A nanobody against a Granulicella sibirica FMN-binding protein

The target was a pyridoxamine 5'-phosphate oxidase-related protein, or possibly one domain of it: MPHLVTLLPDGTPRTSPAWFSYDGEFLKFTATTSHIVYTTIATNPHVAVSIADPQYGMRYLEIRGVIEKIEPDPEATLLYAVGKKHNYEFAPQAVLPAPRVILWMRPTATTSFNGSK

The starting binder was this nanobody, numbered sequentially rather than by an antibody scheme: EVQLVESGGGLVQAGGSLRLSCVASGITVSTSSLAWYRQPPGNERDWVATIIRSYISYADSVKGRFTVSRDNAKNTLYLQMNSLEPEDTATYYCWDLRHFIWGQGTLVTVSS

The predicted pose of the binder on its target:
Amino acid sequence: MPHLVTLLPDGTPRTSPAWFSYDGEFLKFTATTSHIVYTTIATNPHVAVSIADPQYGMRYLEIRGVIEKIEPDPEATLLYAVGKKHNYEFAPQAVLPAPRVILWMRPTATTSFNGSK
Amino acid sequence: EVQLVESGGGLVQAGGSLRLSCVASGITVSTSSLAWYRQPPGNERDWVATIIRSYISYADSVKGRFTVSRDNAKNTLYLQMNSLEPEDTATYYCWDLRHFIWGQGTLVTVSS
């Protein structure tokens, strides 16, 4: 389960679980305009992602980057695509109270730890 | 009420330049998070640029040719477009990311 880190307006970090799709250049996250992820990146676009190995939790990849593109997704296409990839059924878009977007993260740096000790 | 009004579009020859303006009311451009999008005729809207605080990002197709700037005294966001190509022909929109408000657009036509 990936965890996304964003910065509140006062610089305080926040983290939450977030699935994404990766196209070879960008990590893409789904959010609504009411989610704190969206409101934090609209103030500071620097983000980080931590991805732990599900079988060995000390093995991980960290990706740091910047949200460059914010794309309207009124049909919630990414939400349902990542849900399907992970065998999860999200509620129909018609019940969501706020507009949905795709957040396009460009990676700028990585750190990995293979768990050797 | 947040409103965005784009202007400055028109007909220009390839290789030419235009500066688009997005005049805002109900928000302060200097502290707002804004984007430029464009819609080529018969196509979907394409991302052009994003400005959040001091961070400005551009689509690969416009890097080095287009520049975003703010004029705080006029509460205006600019898009300076240089070395224009026929493929830049589109209706250009500015977008307030926080309030999810779009302007009505301004048409740019680049002739070969």
């Amino acid at each position: 389960m990936p965890h996304l880190v964003t910065l509140l307006p006062d610089g305080t970090p926040r983290t939450s679980p977030a699935w994404f799709s990766y196209d070879g250049e960008f990590l893409k996250f789904t959010a609504t305009t009411s989610h704190i992820v969206y409101t934090t990146i609209a103030t500071n676009p620097h983000v980080a992602v931590s991805i732990a190995d599900p079988q060995y939790g000390m093995r991980y990849l960290e990706i740091r980057g910047v949200i460059e593109k914010i794309e309207p997704d009124p049909e919630a296409t990414l939400l349902y695509a990542v849900g399907k990839k992970h065998n999860y059924e999200f509620a129909p878009q018609a019940v969501l109270p706020a507009p949905r977007v795709i957040l396009w993260m460009r990676p700028t740096a990585t750190t990995s730890f293979n768990g050797s000790k | 009420e947040v409103q965005l009004v784009e202007s400055g579009g028109g007909l220009v020859q390839a290789g030419g330049s235009l500066r688009l303006s997005c005049v805002a009311s109900g928000i302060t451009v200097s502290t707002s998070s804004l984007a430029w999008y464009r819609q080529p005729p018969g196509n979907e809207r394409d991302w052009v640029a994003t400005i959040i605080r001091s961070y400005i990002s551009y689509a690969d197709s416009v890097k080095g040719r287009f520049t975003v700037s703010r004029d705080n005294a006029k509460n205006t966001l600019y898009l300076q477009m240089n070395s224009l190509e026929p493929e830049d022909t589109a209706t250009y929109y500015c977008w307030d990311l926080r309030h999810f408000i779009w302007g009505q657009g301004t048409l740019v036509t680049v002739s070969s």

Every structure and outcome here came from computer prediction, with nothing measured at the bench.

The site comprised a helix carrying target Tyr38, Ala42 and Thr43, a strand running through Glu68, Ile70 and Pro72, and nearby residues including Thr33, Pro45, Pro99 and Val101. The binder's CDR1 and CDR2 met the helix, its framework and CDR2 lay along the strand, and CDR3 reached from Tyr38 to Pro99. Each trial modified the best design so far, called the reference.

Trial 1. Following Ile52Tyr and Arg53Leu in CDR2, predicted affinity fell sharply. Binder Ile52 had rested against target Ala42, Thr43 and Pro45, while Arg53 only grazed Thr43 and Asn44. The variant could not be placed reliably. Tyrosine may have been too bulky, but the two changes could not be separated.

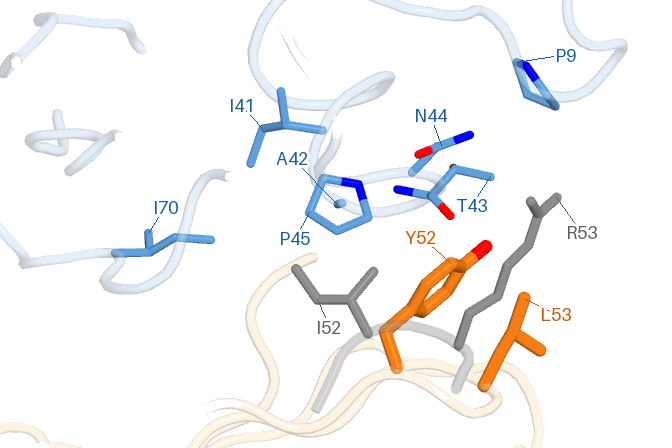
Ile52Tyr and Arg53Leu overlaid on the earlier pose near target Ala42, Thr43, Asn44 and Pro45, with old side chains gray, new ones orange and target residues blue. Only one of the repeated predictions is pictured each time, with dashes for its possible hydrogen bonds; the discussion ignores those that don't recur across predictions.

Trial 2. The changes were Ser57Asp in CDR2 and Leu97Arg in CDR3, and the modelled hold became far looser. Binder Ser57 had touched target Glu68; Leu97 had touched Ile70 and made a backbone hydrogen bond to Tyr38. No dependable pose emerged. Either an acid beside glutamate or a charge against isoleucine could have been responsible.

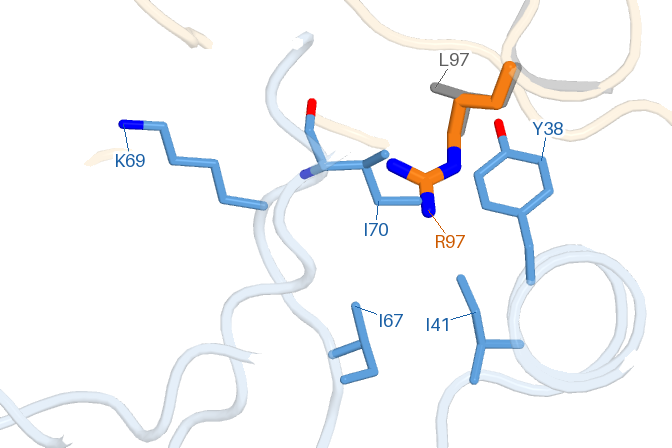
Leu97Arg overlaid on the earlier pose, near target Tyr38 and Ile70.

Trial 3. Here Ser33Ala in CDR1 was examined, and predicted binding was enhanced. The serine's hydrogen bond to the backbone of target Ala42 gave way to nonpolar contact with that residue. Burying a methyl group may have cost less than stripping water from a hydroxyl. This variant became the reference.

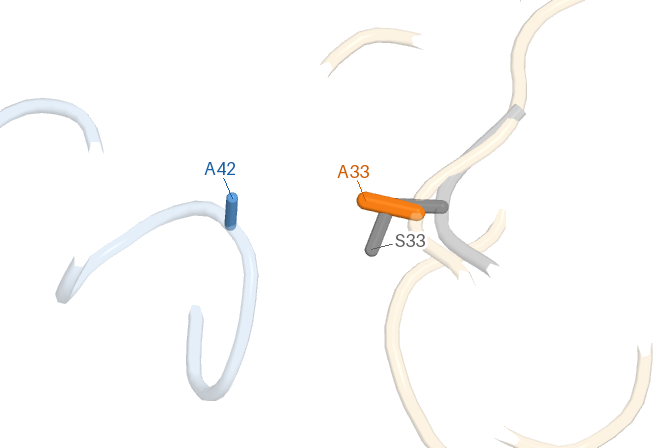
Ser33Ala beside target Ala42.

Trial 4. With Phe100Val in CDR3, the binder was expected to bind much more loosely. The phenylalanine had spanned target Thr33, Pro72, Pro99 and Val101, whereas valine reached only Thr33 and Pro99. Shorter reach was one possible cause, though valine's branching close to the backbone might also have strained the loop.

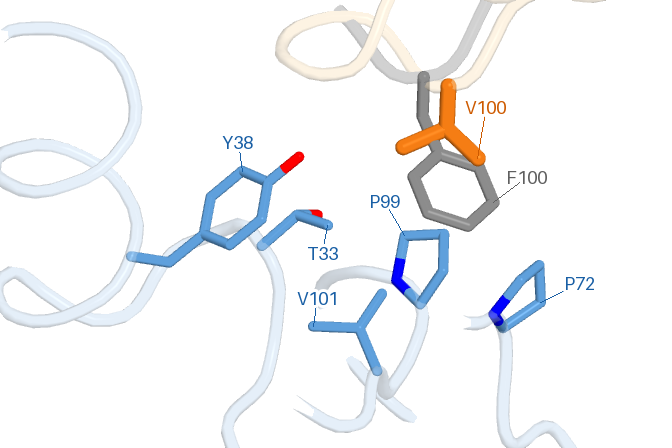
Phe100Val among target Thr33, Pro72, Pro99 and Val101.

Trial 5. The computed affinity of the Trp95Tyr and Phe100Leu variant declined steeply. Binder Trp95 in CDR3 had covered target Ile70 and Pro72, with Phe100 also meeting Pro72. The variant's placement was too uncertain to interpret. Shrinking both side chains may have removed too much nonpolar surface, but neither could be singled out.

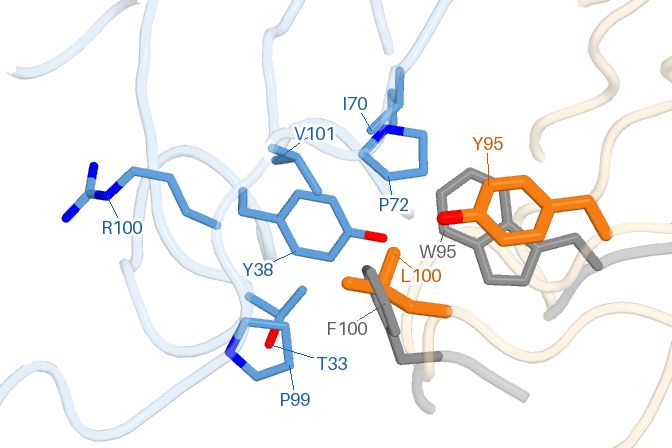
Trp95Tyr and Phe100Leu near target Ile70, Pro72, Pro99 and Val101.

Trial 6. After Ala33Leu and Arg53Lys, predicted affinity decreased greatly. Leucine reached beyond target Ala42 to Tyr38 and Ile70, and lysine settled against Thr43. Binder Tyr55 gained target Asn44, but binder Trp95 lost Ile70. Leucine perhaps crowded the tryptophan away, although the lysine could not be excluded as a cause.

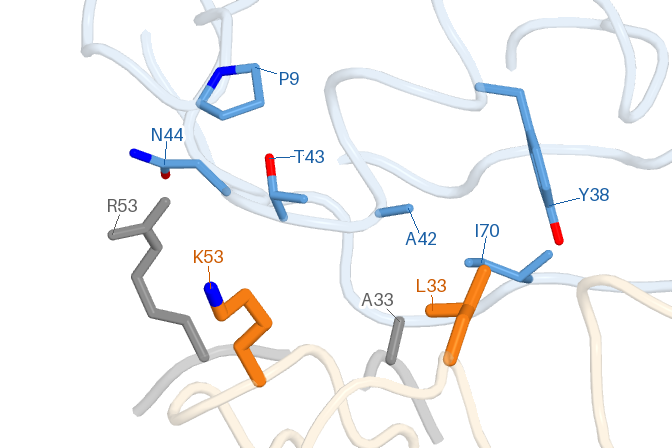
Ala33Leu and Arg53Lys near target Tyr38, Ala42, Thr43 and Ile70.

Trial 7. The change was Phe100Tyr, and the modelled hold was neither tighter nor looser, so the reference stayed. Tyrosine kept target Thr33 and Pro99 but lost Pro72 and Val101, just as valine had. Those lost contacts alone therefore could not explain valine's result.

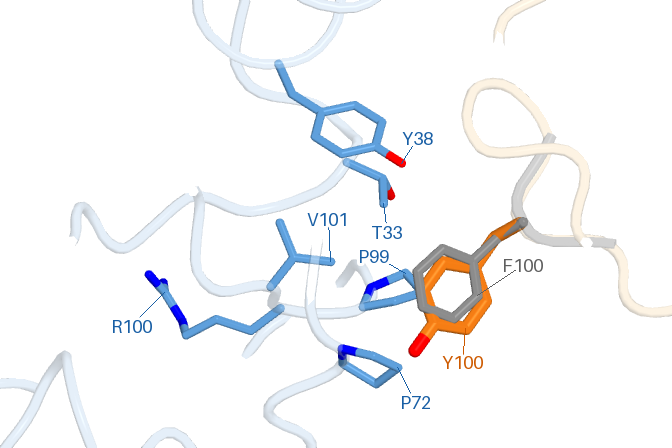
Phe100Tyr among target Thr33, Pro72, Pro99 and Val101.

Trial 8. Next came Ser57Thr, which diminished predicted binding. Threonine still touched target Glu68 and even added a hydrogen bond to its backbone. The contacts did not account for the decline; possibly the extra methyl group fitted awkwardly beside the strand.

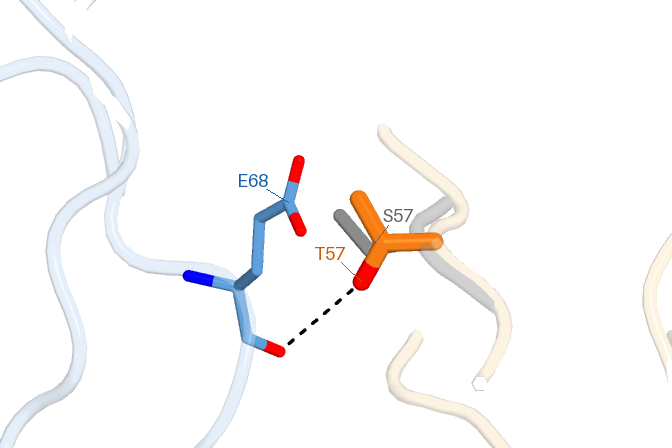
Ser57Thr beside target Glu68.

Trial 9. With Ile52Val, the binder was predicted to bind far more loosely. Valine retained target Thr43 and Pro45 but no longer reached Ala42. That one missing carbon mattered so much suggested that isoleucine closely filled the space at the helix's end.

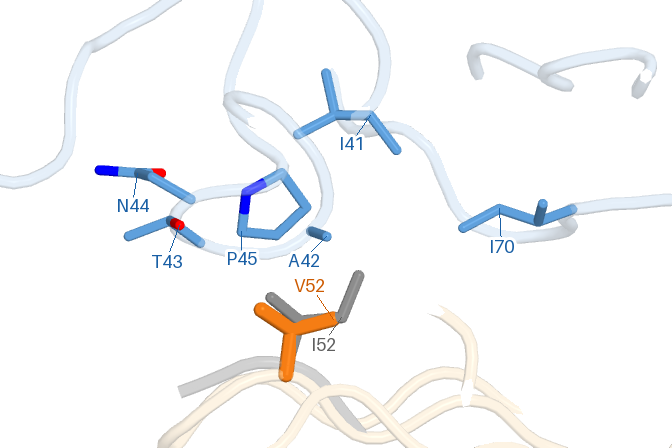
Ile52Val near target Ala42, Thr43 and Pro45.

Trial 10. The Ser57Asn variant's computed affinity dropped far below that of the reference. Asparagine touched target Glu68, as serine had, so the contacts offered no explanation. Every replacement tried here was larger than serine, which hinted at limited room.

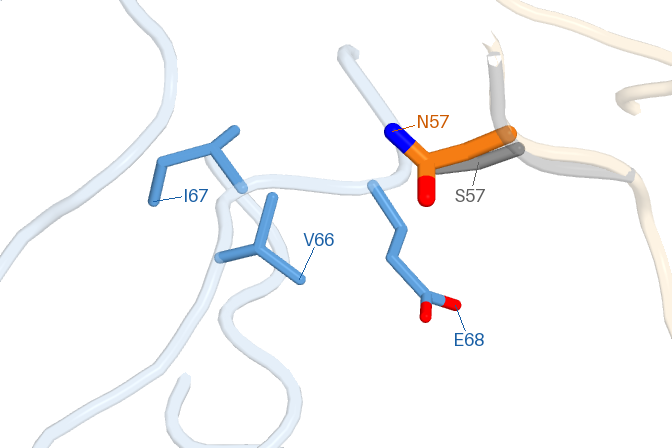
Ser57Asn beside target Val66, Ile67 and Glu68.

Trial 11. Following Leu97Val, predicted affinity increased. Valine kept target Ile70 and leaned against Tyr38, in place of the backbone hydrogen bond. Binder Thr50 gained target Ile70, Tyr55 gained Asn44 and Trp95 gained Glu71, while Phe100 lost Thr33. The shorter side chain may have let the surfaces settle closer together. This became the reference.

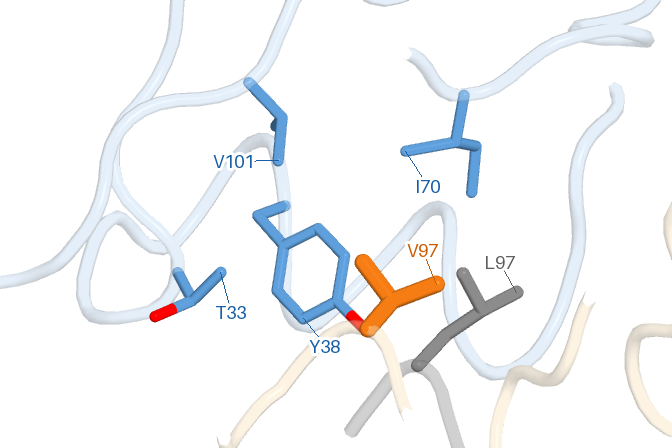
Leu97Val near target Tyr38 and Ile70.

Trial 12. The change was Arg53Gly, and the modelled hold loosened. In the reference, the arginine now lay against target Thr43, whereas glycine made no lasting contact. Losing that side chain, or making CDR2 more flexible, could explain the decline.

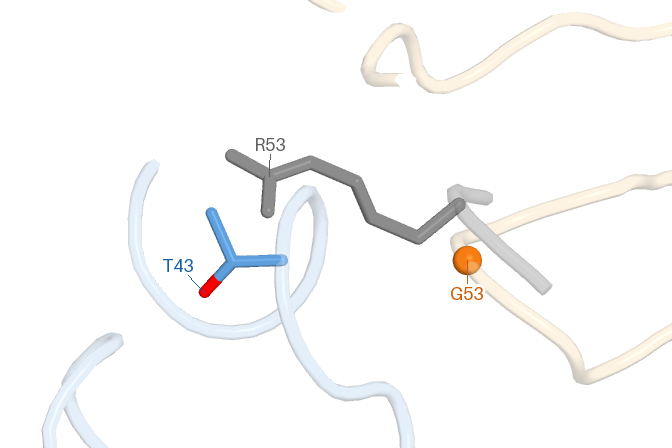
Arg53Gly beside target Thr43.

Trial 13. Here Thr50Ser in CDR2 was examined, and predicted binding was diminished. Serine preserved the hydrogen bond to target Glu68's backbone but, lacking the methyl group, lost Ile70. Binder Arg53, Tyr55 and Trp95 also lost contacts, although Val97 regained the bond to target Tyr38 and Phe100 regained Thr33. The methyl may have helped seat this particular reference.

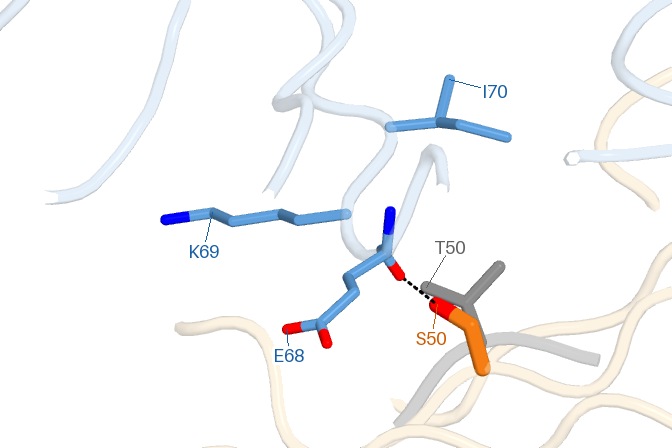
Thr50Ser near target Glu68, Lys69 and Ile70.

Trial 14. With Arg98Phe in CDR3, the binder was expected to bind much more loosely. Arginine's backbone hydrogen bond to target Thr33 disappeared, and the ring met Tyr38 and Thr39. Binder Val97 bonded to target Tyr38 and Phe100 touched Thr33, but Thr50 lost Ile70 and Trp95 lost Glu71. The ring seemed to shift the binder off the strand.

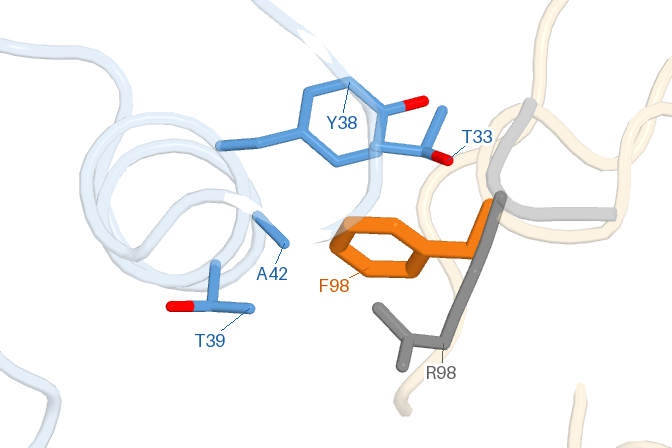
Arg98Phe near target Thr33, Tyr38 and Thr39.

Trial 15. The computed affinity of the Ala33Val and Phe100Asn variant improved over the reference. Valine kept the contact with target Ala42, while asparagine retained Pro99 and gave up Pro72 and Val101. Valine may have filled its space better, or the polar amide may have suited a partly exposed position, but neither was tested alone. Both were carried forward.

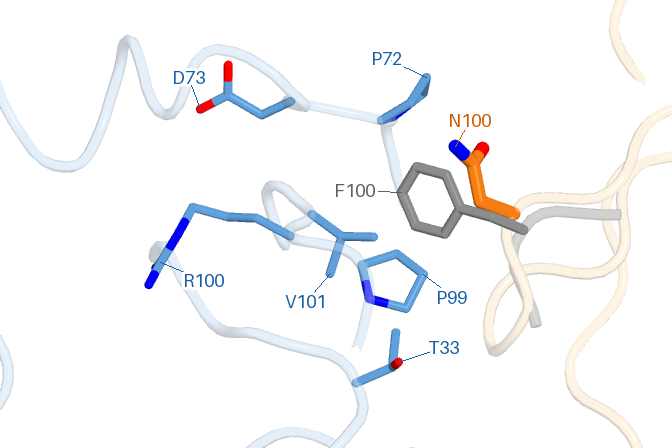
Phe100Asn near target Pro72, Pro99 and Val101.

Trial 16. When Thr50Ser was applied to this new reference, predicted affinity was maintained. Serine again kept the bond to target Glu68's backbone and lost Ile70, but elsewhere only binder Ile52's contact with Thr43 disappeared. The methyl's value apparently depended on its surroundings. The reference kept threonine.

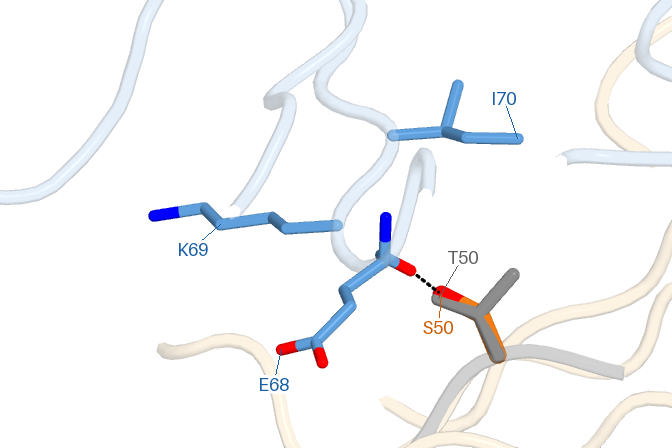
Thr50Ser beside target Glu68 and Ile70.

Trial 17. The changes were Ile52Tyr and Arg98Phe, and the modelled hold became far looser. Binder Ile52 had nestled among target Ile41, Ala42, Thr43 and Pro45, and Arg98's backbone had bonded to Thr33. No trustworthy pose was found. Arg98Phe had already fared badly alone, so the tyrosine's share remained unknown.

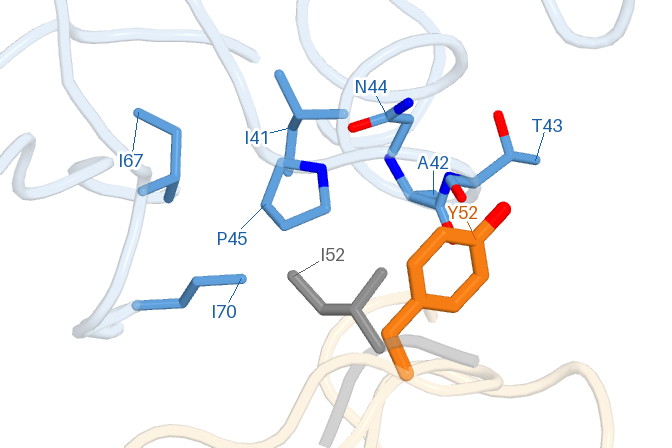
Ile52Tyr overlaid on the earlier pose, near target Ile41, Ala42, Thr43 and Pro45.

The best design came from trial 15 and differed from the start by Ser33Val, Leu97Val and Phe100Asn. It had a confidently modelled interface and far stronger predicted binding than the start.

Its sequence was: EVQLVESGGGLVQAGGSLRLSCVASGITVSTSVLAWYRQPPGNERDWVATIIRSYISYADSVKGRFTVSRDNAKNTLYLQMNSLEPEDTATYYCWDVRHNIWGQGTLVTVSS

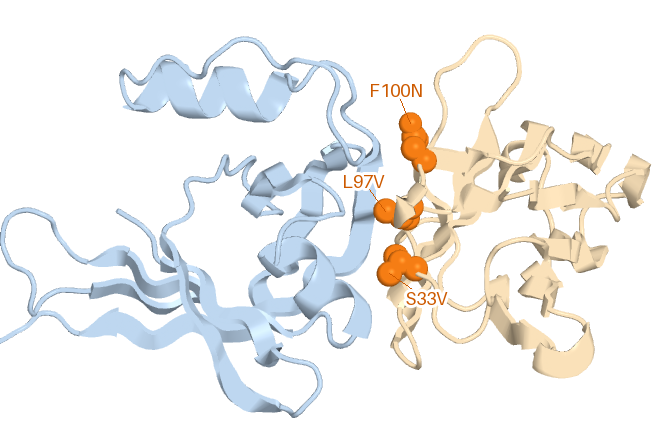
The final complex, with the target pale blue, the binder pale orange and the changed side chains as orange spheres.

What did this target want? The predictions favored closely fitted nonpolar side chains along its helix and Ile70: alanine or valine at binder position 33, isoleucine at 52 and valine at 97. They also favored keeping Arg53 against target Thr43, the small Ser57 beside Glu68, and Arg98 with its backbone bond to Thr33. Position 50 accepted threonine or, in one setting, serine, both bonding to Glu68's backbone. Position 100 accepted phenylalanine, tyrosine or, alongside Val33, asparagine.

Binder Tyr37 bonded to target Ile70's backbone, Trp47 covered Glu68 and Lys69, Tyr55 lay over Pro45, and Trp95 spanned Ile70 to Pro72, though none was varied alone. Also untested were binder Asp60, which paired with target Arg106 but sat near the like charge of Glu25, and binder Lys63, close to the positive Arg106.

The predictions argued against shortening 52, enlarging 57, glycine at 53, phenylalanine at 98 and valine at 100. Tyrosine at 52, leucine at 33 and arginine at 97 were suspect, but were tried only in pairs. Overall, the predictions favored a close fit over simply adding contacts or hydrogen bonds.